User: The target is HigA, a bacterial addiction module antidote protein.

Target sequence: MAKLLKNPHPGEILQEEFLEPLGLSQNALAQAIGVPANRINEIIRGRRGITADTDLRLARFFALSEGYWLRLQNVYDMMEARREVGKAIGKIKPFSASGSAADPPSAPAGRRLYA

Starting minibinder: SEEDEAILSISRFLARRMLGYLQRRVAASDSDKPGLLARLLPKLKSLEDQIIGTGSADEAKRAVAEFNDTVIEIMTALQ

Backbone model:
């Protein structure tokens, strides 16, 4: 109980706090919002992220604000990314415009560098 | 209308669920932002009260939007 919370995928919230309490099956939800049942299943199992298309359908069906599920997805993705690459991010030096950092990289004369 | 009553009914139900969920998440957390969370949970409860107490679907939709914004703030603070 007193340990660090796991990072819940939005599909877990959808299943545990929406579908289960409402007595609504995954198939019934999929039919009601006009998507393949496999899409709902994969979201709930944490194998698929929630897209804008799915967000709009869920927001209409559950009377939620548009973007709600997308924002929950973003919270999940950011935490997962921090857990995976946090040490690598710490090695990235912020760009310095005025410090003792090296001069800007040389570019070939007459050419623009692409990202 | 039937759509308005559906909006009110589902909004009330889901606000109760999400408040309970976040209360449990915050209680189980060891967040480095306990002052922020201590302000956000009462705000969420106040918004739940507005959603439950309104008979207007339009008011419920507006309160739900602010409720959902607050849910996202709490989830972000729990990171």
């Amino acid at each position: 109980m007193a340990k660090l919370l796991k990072n819940p995928h939005p599909g877990e919230i959808l299943q545990e706090e929406f579908l289960e309490p409402l007595g609504l099956s995954q198939n019934a939800l999929a039919q009601a919002i006009g998507v393949p049942a496999n899409r709902i299943n994969e979201i709930i199992r944490g194998r698929r992220g929630i897209t804008a298309d799915t967000d709009l359908r869920l927001a209409r069906f559950f009377a939620l604000s548009e973007g709600y599920w997308l924002r929950l997805q973003n919270v999940y993705d950011m935490m997962e990314a921090r857990r995976e690459v946090g040490k690598a991010i710490g090695k990235i030096k912020p760009f310095s415009a005025s410090g003792s950092a090296a001069d800007p990289p040389s570019a070939p004369a007459g050419r623009r560098l692409y990202a | 209308s039937e759509e308005d009553e559906a909006i009110l009914s589902i909004s009330r139900f889901l606000a109760r669920r999400m408040l309970g969920y976040l209360q449990r998440r915050v209680a189980a957390s060891d967040s480095d932002k306990p002052g922020l969370l201590a302000r956000l949970l009462p705000k969420l409860k106040s918004l739940e009260d507005q959603i439950i107490g309104t008979g207007s679907a339009d008011e419920a939709k507006r309160a739900v939007a602010e409720f959902n914004d607050t849910v996202i703030e709490i989830m972000t603070a729990l990171q």

All structures and binding outcomes here are computed predictions, not experimental measurements.

What happens with asparagine in place of the binder's Arg25 and histidine in place of Asn68?

Model: This variant is expected to be a much weaker binder than the start, which remains the current lead. Arg25, in helix 1, rests against target Pro8, while Asn68, in helix 3, hydrogen-bonds to target Ser65 and touches Tyr68. The variant has no reliable bound position, so neither edit can be singled out.

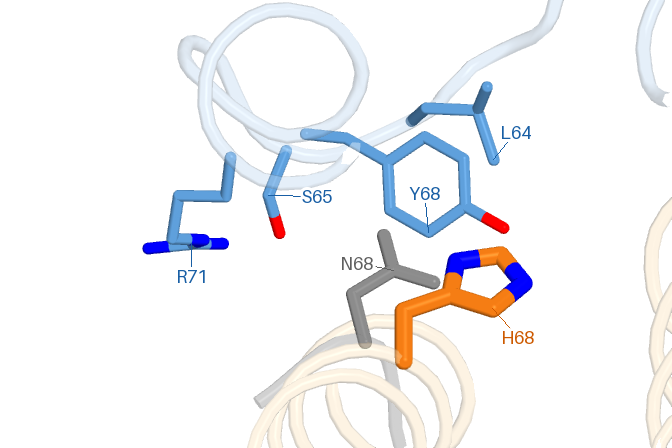
Histidine (orange) in place of binder Asn68 (gray), with target Ser65 and Tyr68 (blue). Here and below, any dashes link polar atoms that lie close in one sampled model; the description keeps to bonds found in a majority of the models.

User: What about lysine in place of Arg25 and glutamate in place of Ile72?

Model: Again a much weaker binder is expected. Ile72, in helix 3, lies against target Arg71 and Leu72. Glutamate may suit that contact poorly because it puts a charge where hydrocarbon was, but the variant's placement is too uncertain to tell.

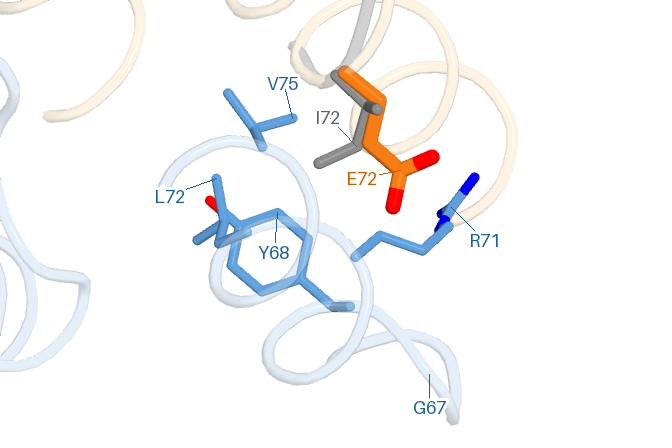
Glutamate in place of binder Ile72, overlaid on the earlier pose, near target Arg71 and Leu72.

User: And asparagine in place of Leu14, with glutamate in place of Ala28?

Model: This is expected to be a stronger binder, and both edits enter the current lead. In helix 1, Leu14 touches target Phe18 and Phe62. Asparagine keeps the Phe18 contact, reaches target Leu64 and hydrogen-bonds to the Phe62 backbone, which a leucine side chain cannot do. Ala28 grazes target Met1 and Leu5, whereas glutamate finds no lasting partner. Position 14 looks the likelier contributor, though this step does not isolate it.

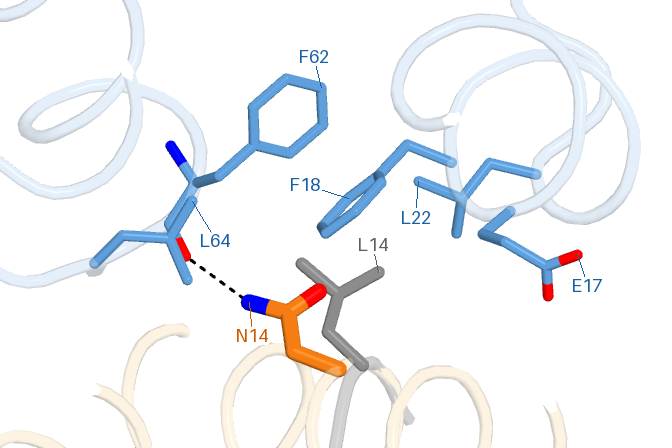
Asparagine in place of binder Leu14, beside target Phe18, Phe62 and Leu64.

User: Next, lysine in place of Glu66 and aspartate in place of Asn68?

Model: The pair is expected to give a stronger binder and is carried into the current lead. Position 66 has no steady target contact either way. Aspartate retains asparagine's contacts with target Ser65 and Tyr68 and adds a hydrogen bond to the Ser65 backbone, plausibly because a carboxylate is a good acceptor for a backbone NH. Elsewhere, binder Tyr21 leaves target Ile13.

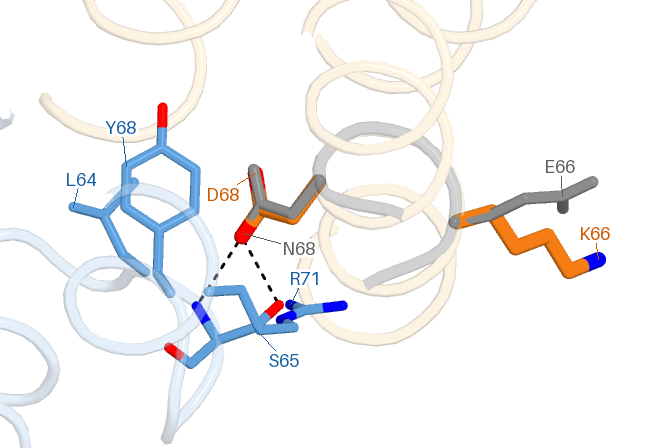
Aspartate in place of binder Asn68 and lysine in place of Glu66, with target Ser65 and Tyr68.

User: How does isoleucine in place of Phe13 fare, with leucine in place of Glu28?

Model: Predicted binding is about the same, so neither edit is kept. Phe13 spans target Phe18, Pro21 and Leu22, while the smaller isoleucine reaches only Leu22. Binder Asn14 also loses target Leu64. New contacts, from binder Leu28 to target Leu5 and from binder Met75 to target Pro8, may compensate.

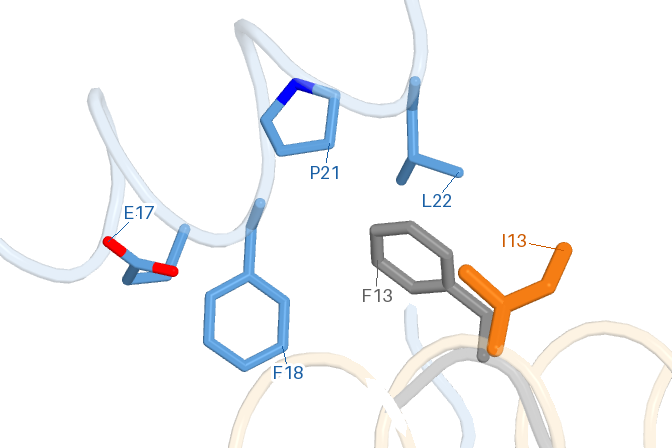
Isoleucine in place of binder Phe13, near target Phe18, Pro21 and Leu22.

User: Valine in place of Ile10 and histidine in place of Arg25?

Model: A weaker binder is expected. Ile10, in helix 1, touches target Leu22 and Phe62, but the shorter valine keeps only Phe62. In the current lead, Arg25 hydrogen-bonds to the backbone of target Lys6, and histidine loses that bond. Binder Arg17 also fits less closely against target Glu17. Lost reach at either edited position could be responsible.

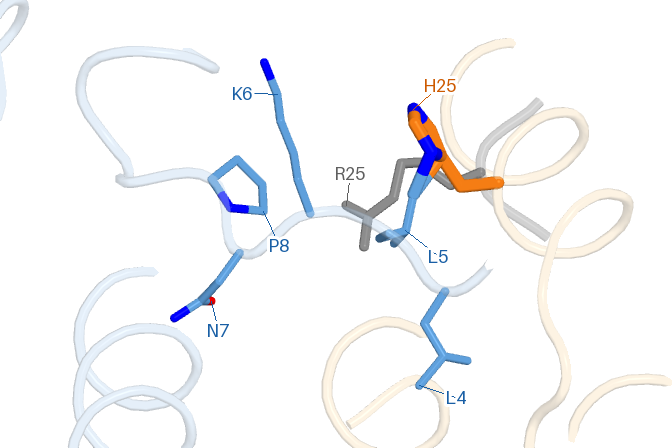
Histidine in place of binder Arg25, near target Lys6 and Pro8.

User: What of threonine in place of Glu28 and aspartate in place of Thr76?

Model: This is expected to be a comparable binder, and the current lead stays. Threonine gains a contact with target Leu4, position 76 only skims target Val75 before and after, and binder Gln79 loses its close fit against Val75. These seem to be minor exchanges at the rim.

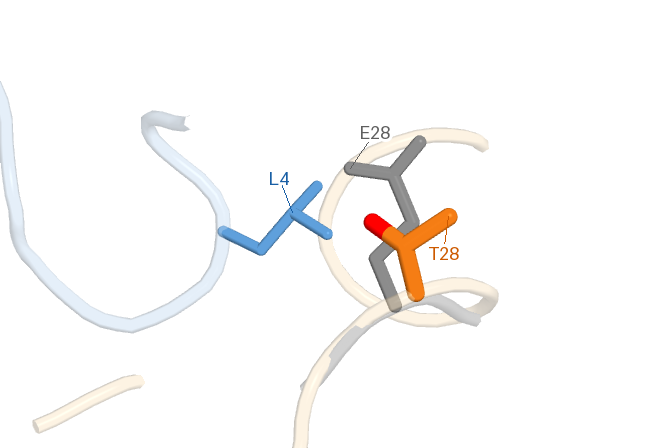
Threonine in place of binder Glu28, beside target Leu4.

User: And aspartate in place of Ile72, with asparagine in place of Gln79?

Model: That is expected to be a much weaker binder, with no dependable bound structure. In the current lead, Ile72 meets target Arg71 and Leu72, and the terminal Gln79 touches target Val75 and hydrogen-bonds to its backbone. Both acidic replacements of Ile72 accompany large losses, suggesting a need for hydrophobic bulk, though neither comes alone.

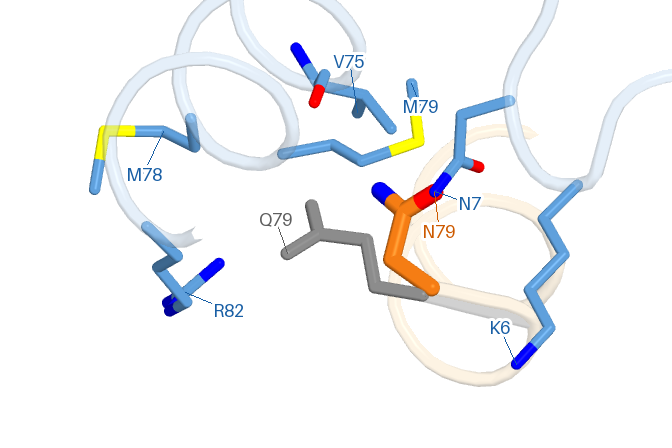
Asparagine in place of binder Gln79, overlaid on the earlier pose, near target Val75 and Met79.

User: Proline in place of Arg17 and leucine in place of Met18?

Model: The expectation is a far weaker binder. Arg17 forms a salt bridge with target Glu17 and touches Pro21, while Met18 leans on target Phe18. Proline removes the charge and, lacking a backbone NH, probably distorts helix 1. The variant cannot be placed reliably, so leucine's share is unknown.

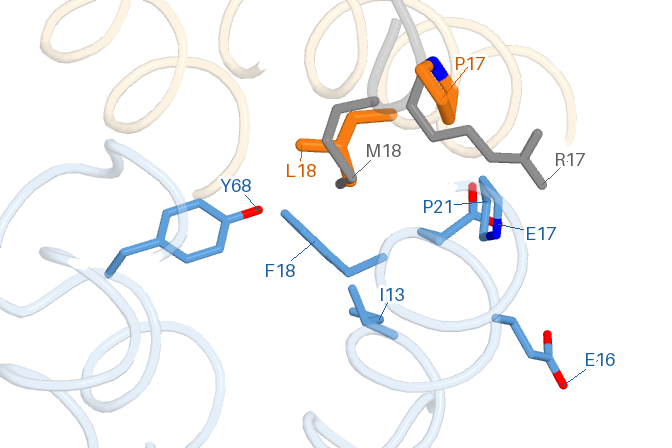
Proline in place of binder Arg17 and leucine in place of Met18, near target Glu17, Phe18 and Pro21.

User: What if leucine in place of Met18 comes with lysine in place of Asn14?

Model: This too is expected to be a much weaker binder. Both positions still touch target Phe18, but lysine loses the hydrogen bond to the target's Phe62 backbone. Binder Ile10 loses target Leu22, although binder Tyr21 regains target Ile13. A charge among hydrophobic residues may be costly, but Leu18, shared with the previous step, is also suspect.

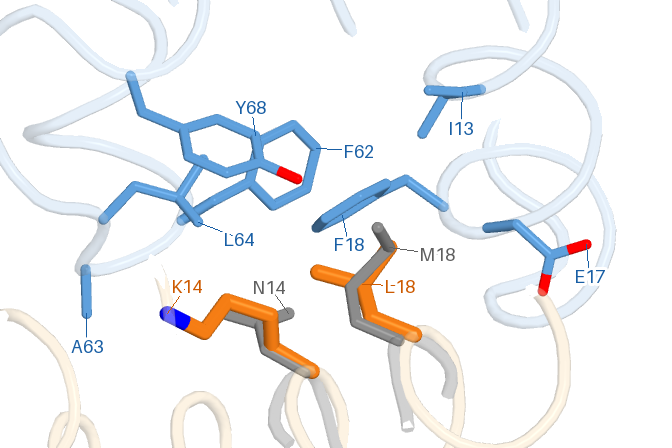
Lysine in place of binder Asn14 and leucine in place of Met18, near target Phe18, Phe62 and Leu64.

User: How about leucine in place of Ile10 and asparagine in place of Asp68?

Model: Together they are expected to make a far weaker binder. Leucine keeps target Phe62 but trades Leu22 for Ala63. Asparagine still hydrogen-bonds to target Ser65, yet loses the backbone bond and its snug fit there. Either could matter, and binder Tyr21 regaining target Ile13 apparently does not compensate.

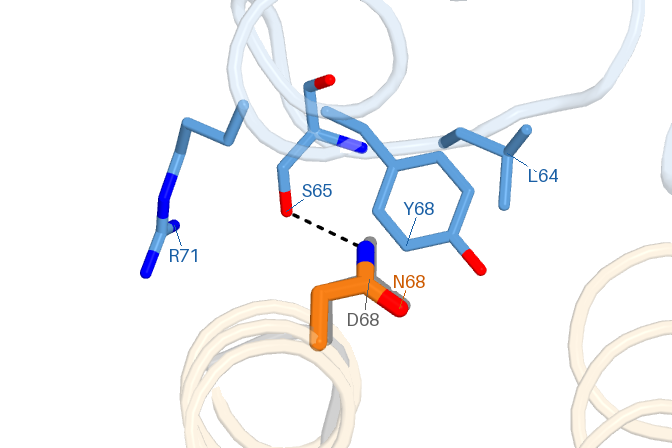
Asparagine in place of binder Asp68, beside target Ser65 and Tyr68.

User: Leucine in place of Glu28 and asparagine in place of Gln79?

Model: Expected binding is essentially unchanged, and so is the current lead. Leucine brushes target Leu5, which binder Arg25 now contacts too. Asparagine gives up glutamine's hold on target Val75 for glancing contacts nearby. That tolerance points to Asp72 as the likelier problem in its earlier pairing with Asn79.

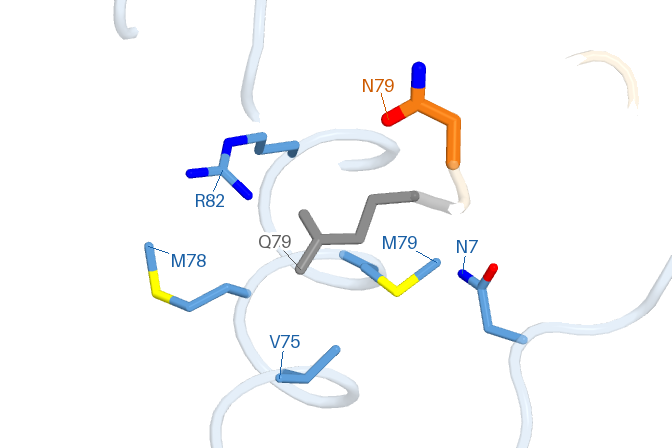
Asparagine in place of binder Gln79, near target Asn7, Val75 and Met79.

User: And asparagine in place of Asp68, with tyrosine in place of Gln79?

Model: A much weaker binder is expected. Asn68 again lacks the bond to the target's Ser65 backbone. Tyrosine lies against target Val75 and Met79 without glutamine's hydrogen bond, and binder Arg17 loosens against target Glu17. Since the previous step loses Gln79's bond with little effect, position 68 is the more probable cause.

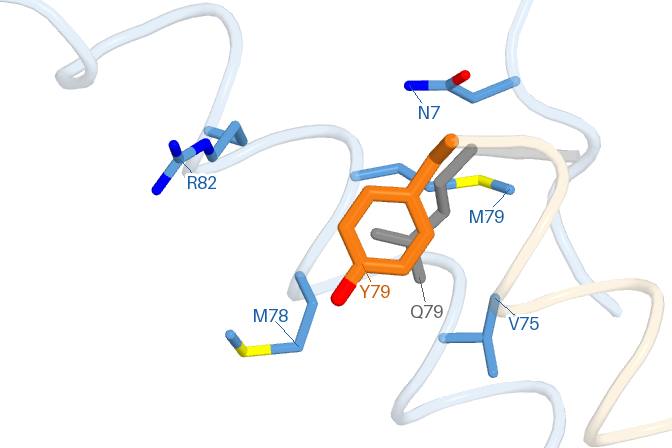
Tyrosine in place of binder Gln79, beside target Val75 and Met79.

User: What about methionine in place of Asn14 and asparagine in place of Arg24?

Model: This variant is expected to be a weaker binder. Methionine touches target Phe18 and Leu22 but cannot donate a hydrogen bond to the Phe62 backbone, and binder Met18 loses target Phe18. Short, neutral Asn24 forfeits arginine's salt bridge to target Glu17. These effects cannot be separated.

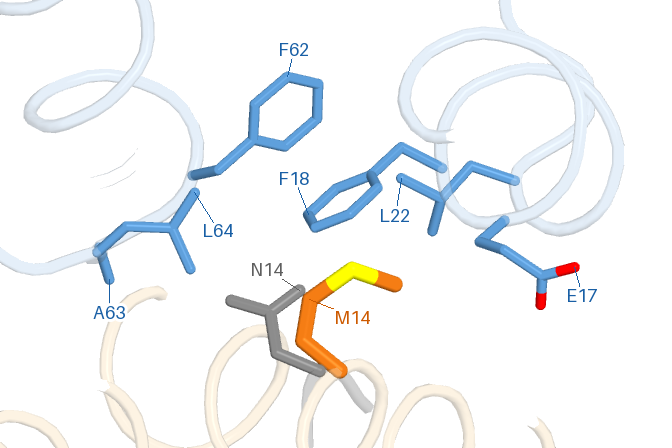
Methionine in place of binder Asn14, near target Phe18, Leu22 and Phe62.

User: Methionine in place of Ile10 and lysine in place of Arg25?

Model: A similar binder is expected, so the current lead stands. Unlike valine and leucine, flexible methionine retains both target Leu22 and Phe62, and it also reaches Ala63. Lysine loses the bond to the target's Lys6 backbone and merely grazes Lys6 and Pro8. Its tolerance here suggests that Glu72 drives the loss in the second step.

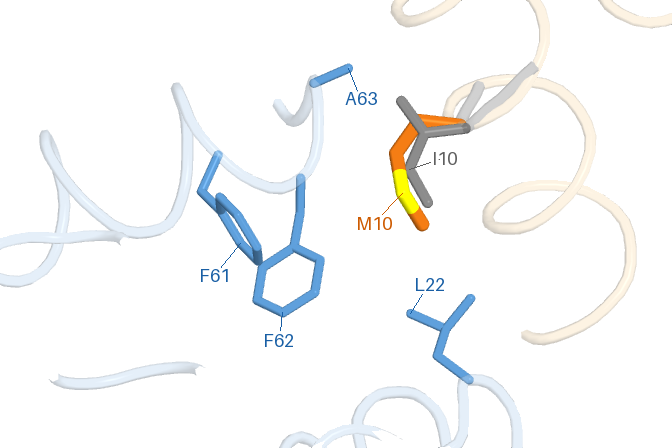
Methionine in place of binder Ile10, beside target Leu22, Phe62 and Ala63.

User: What follows from glycine in place of Glu3 and asparagine in place of Asp68?

Model: The result is expected to be a far weaker binder. Glycine removes a salt bridge to target Arg60 and may fray helix 1, where Ile10 loses target Leu22. Asparagine once more drops the bond to the target's Ser65 backbone. New contacts from binder Arg17, Tyr21 and Val71 do not appear to offset this.

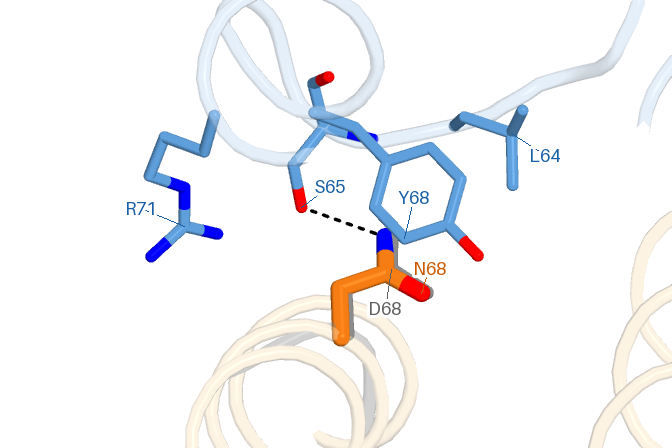
Asparagine in place of binder Asp68, near target Leu64, Ser65 and Tyr68.

User: Isoleucine in place of Tyr21 and phenylalanine in place of Thr76?

Model: These are expected to yield a much weaker binder. Isoleucine still touches target Glu17, and phenylalanine expands a faint contact with target Val75 to cover Asn74, Val75 and Met78. However, binder Asn14 loses target Leu64, binder Met18 loses target Phe18, and binder Arg24 loses its salt bridge. Either change in shape may shift how helix 1 sits.

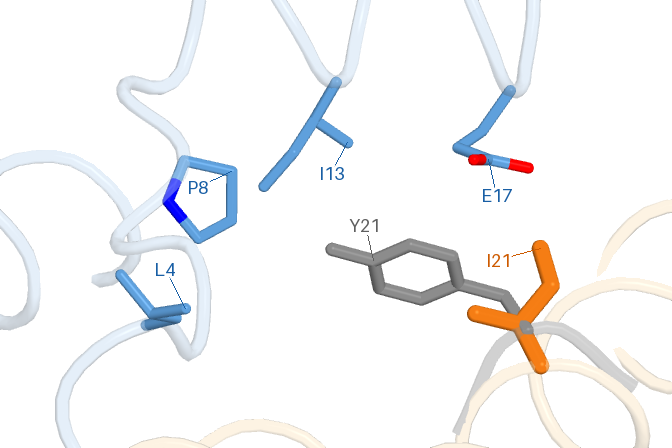
Isoleucine in place of binder Tyr21, near target Ile13 and Glu17.

User: And leucine in place of Asn14, with alanine in place of Glu28?

Model: This is expected to be a roughly equal binder, so the current lead is retained. Leucine touches target Phe18 and Phe62 without the backbone bond, and alanine skims target Leu4. This undoes the third step, whose advantage is no longer evident with Lys66 and Asp68 present. The contacts do not explain why.

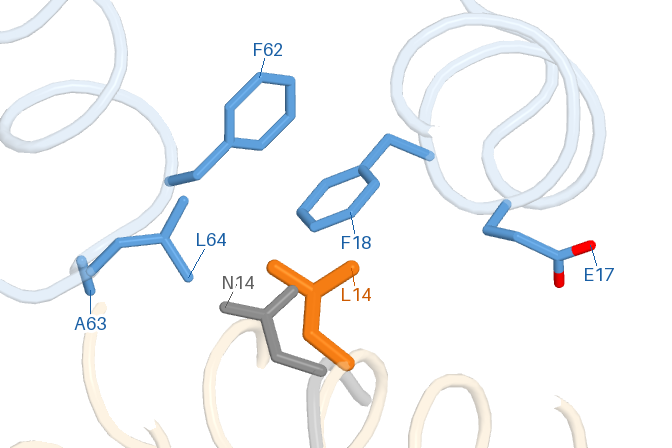
Leucine in place of binder Asn14, beside target Phe18 and Phe62.

User: Which design comes out best overall?

Model: The lead from the fourth step, carrying Asn14, Glu28, Lys66 and Asp68. It is expected to be a much stronger binder than the start.

Final sequence: SEEDEAILSISRFNARRMLGYLQRRVAESDSDKPGLLARLLPKLKSLEDQIIGTGSADEAKRAVAKFDDTVIEIMTALQ

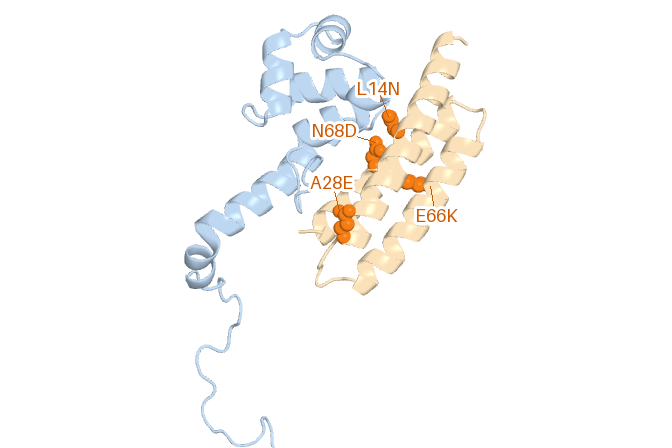
The final complex, with the target pale blue, the binder pale orange and side chains that differ from the start as orange spheres.

User: What does this target want from a binder?

Model: On helix 3, the predictions favor aspartate at 68, bonded to the target's Ser65 side chain and backbone. Every return to asparagine accompanies a large predicted loss, though always alongside another edit. They also favor hydrophobic isoleucine at 72, against target Arg71 and Leu72.

On helix 1, they favor isoleucine or methionine at 10, spanning target Leu22 and Phe62, and asparagine or leucine at 14 plus methionine at 18 against target Phe18. Binder Arg17, Tyr21 and Arg24 surround target Glu17. Binder Glu3 and the unedited Asp69 pair with target Arg60 and Arg71, respectively. Positions 28 and 79 appear more forgiving.

Judging from paired edits, the predictions argue against acids at 72, proline at 17, lysine at 14, and added rim contacts that come at the expense of central ones.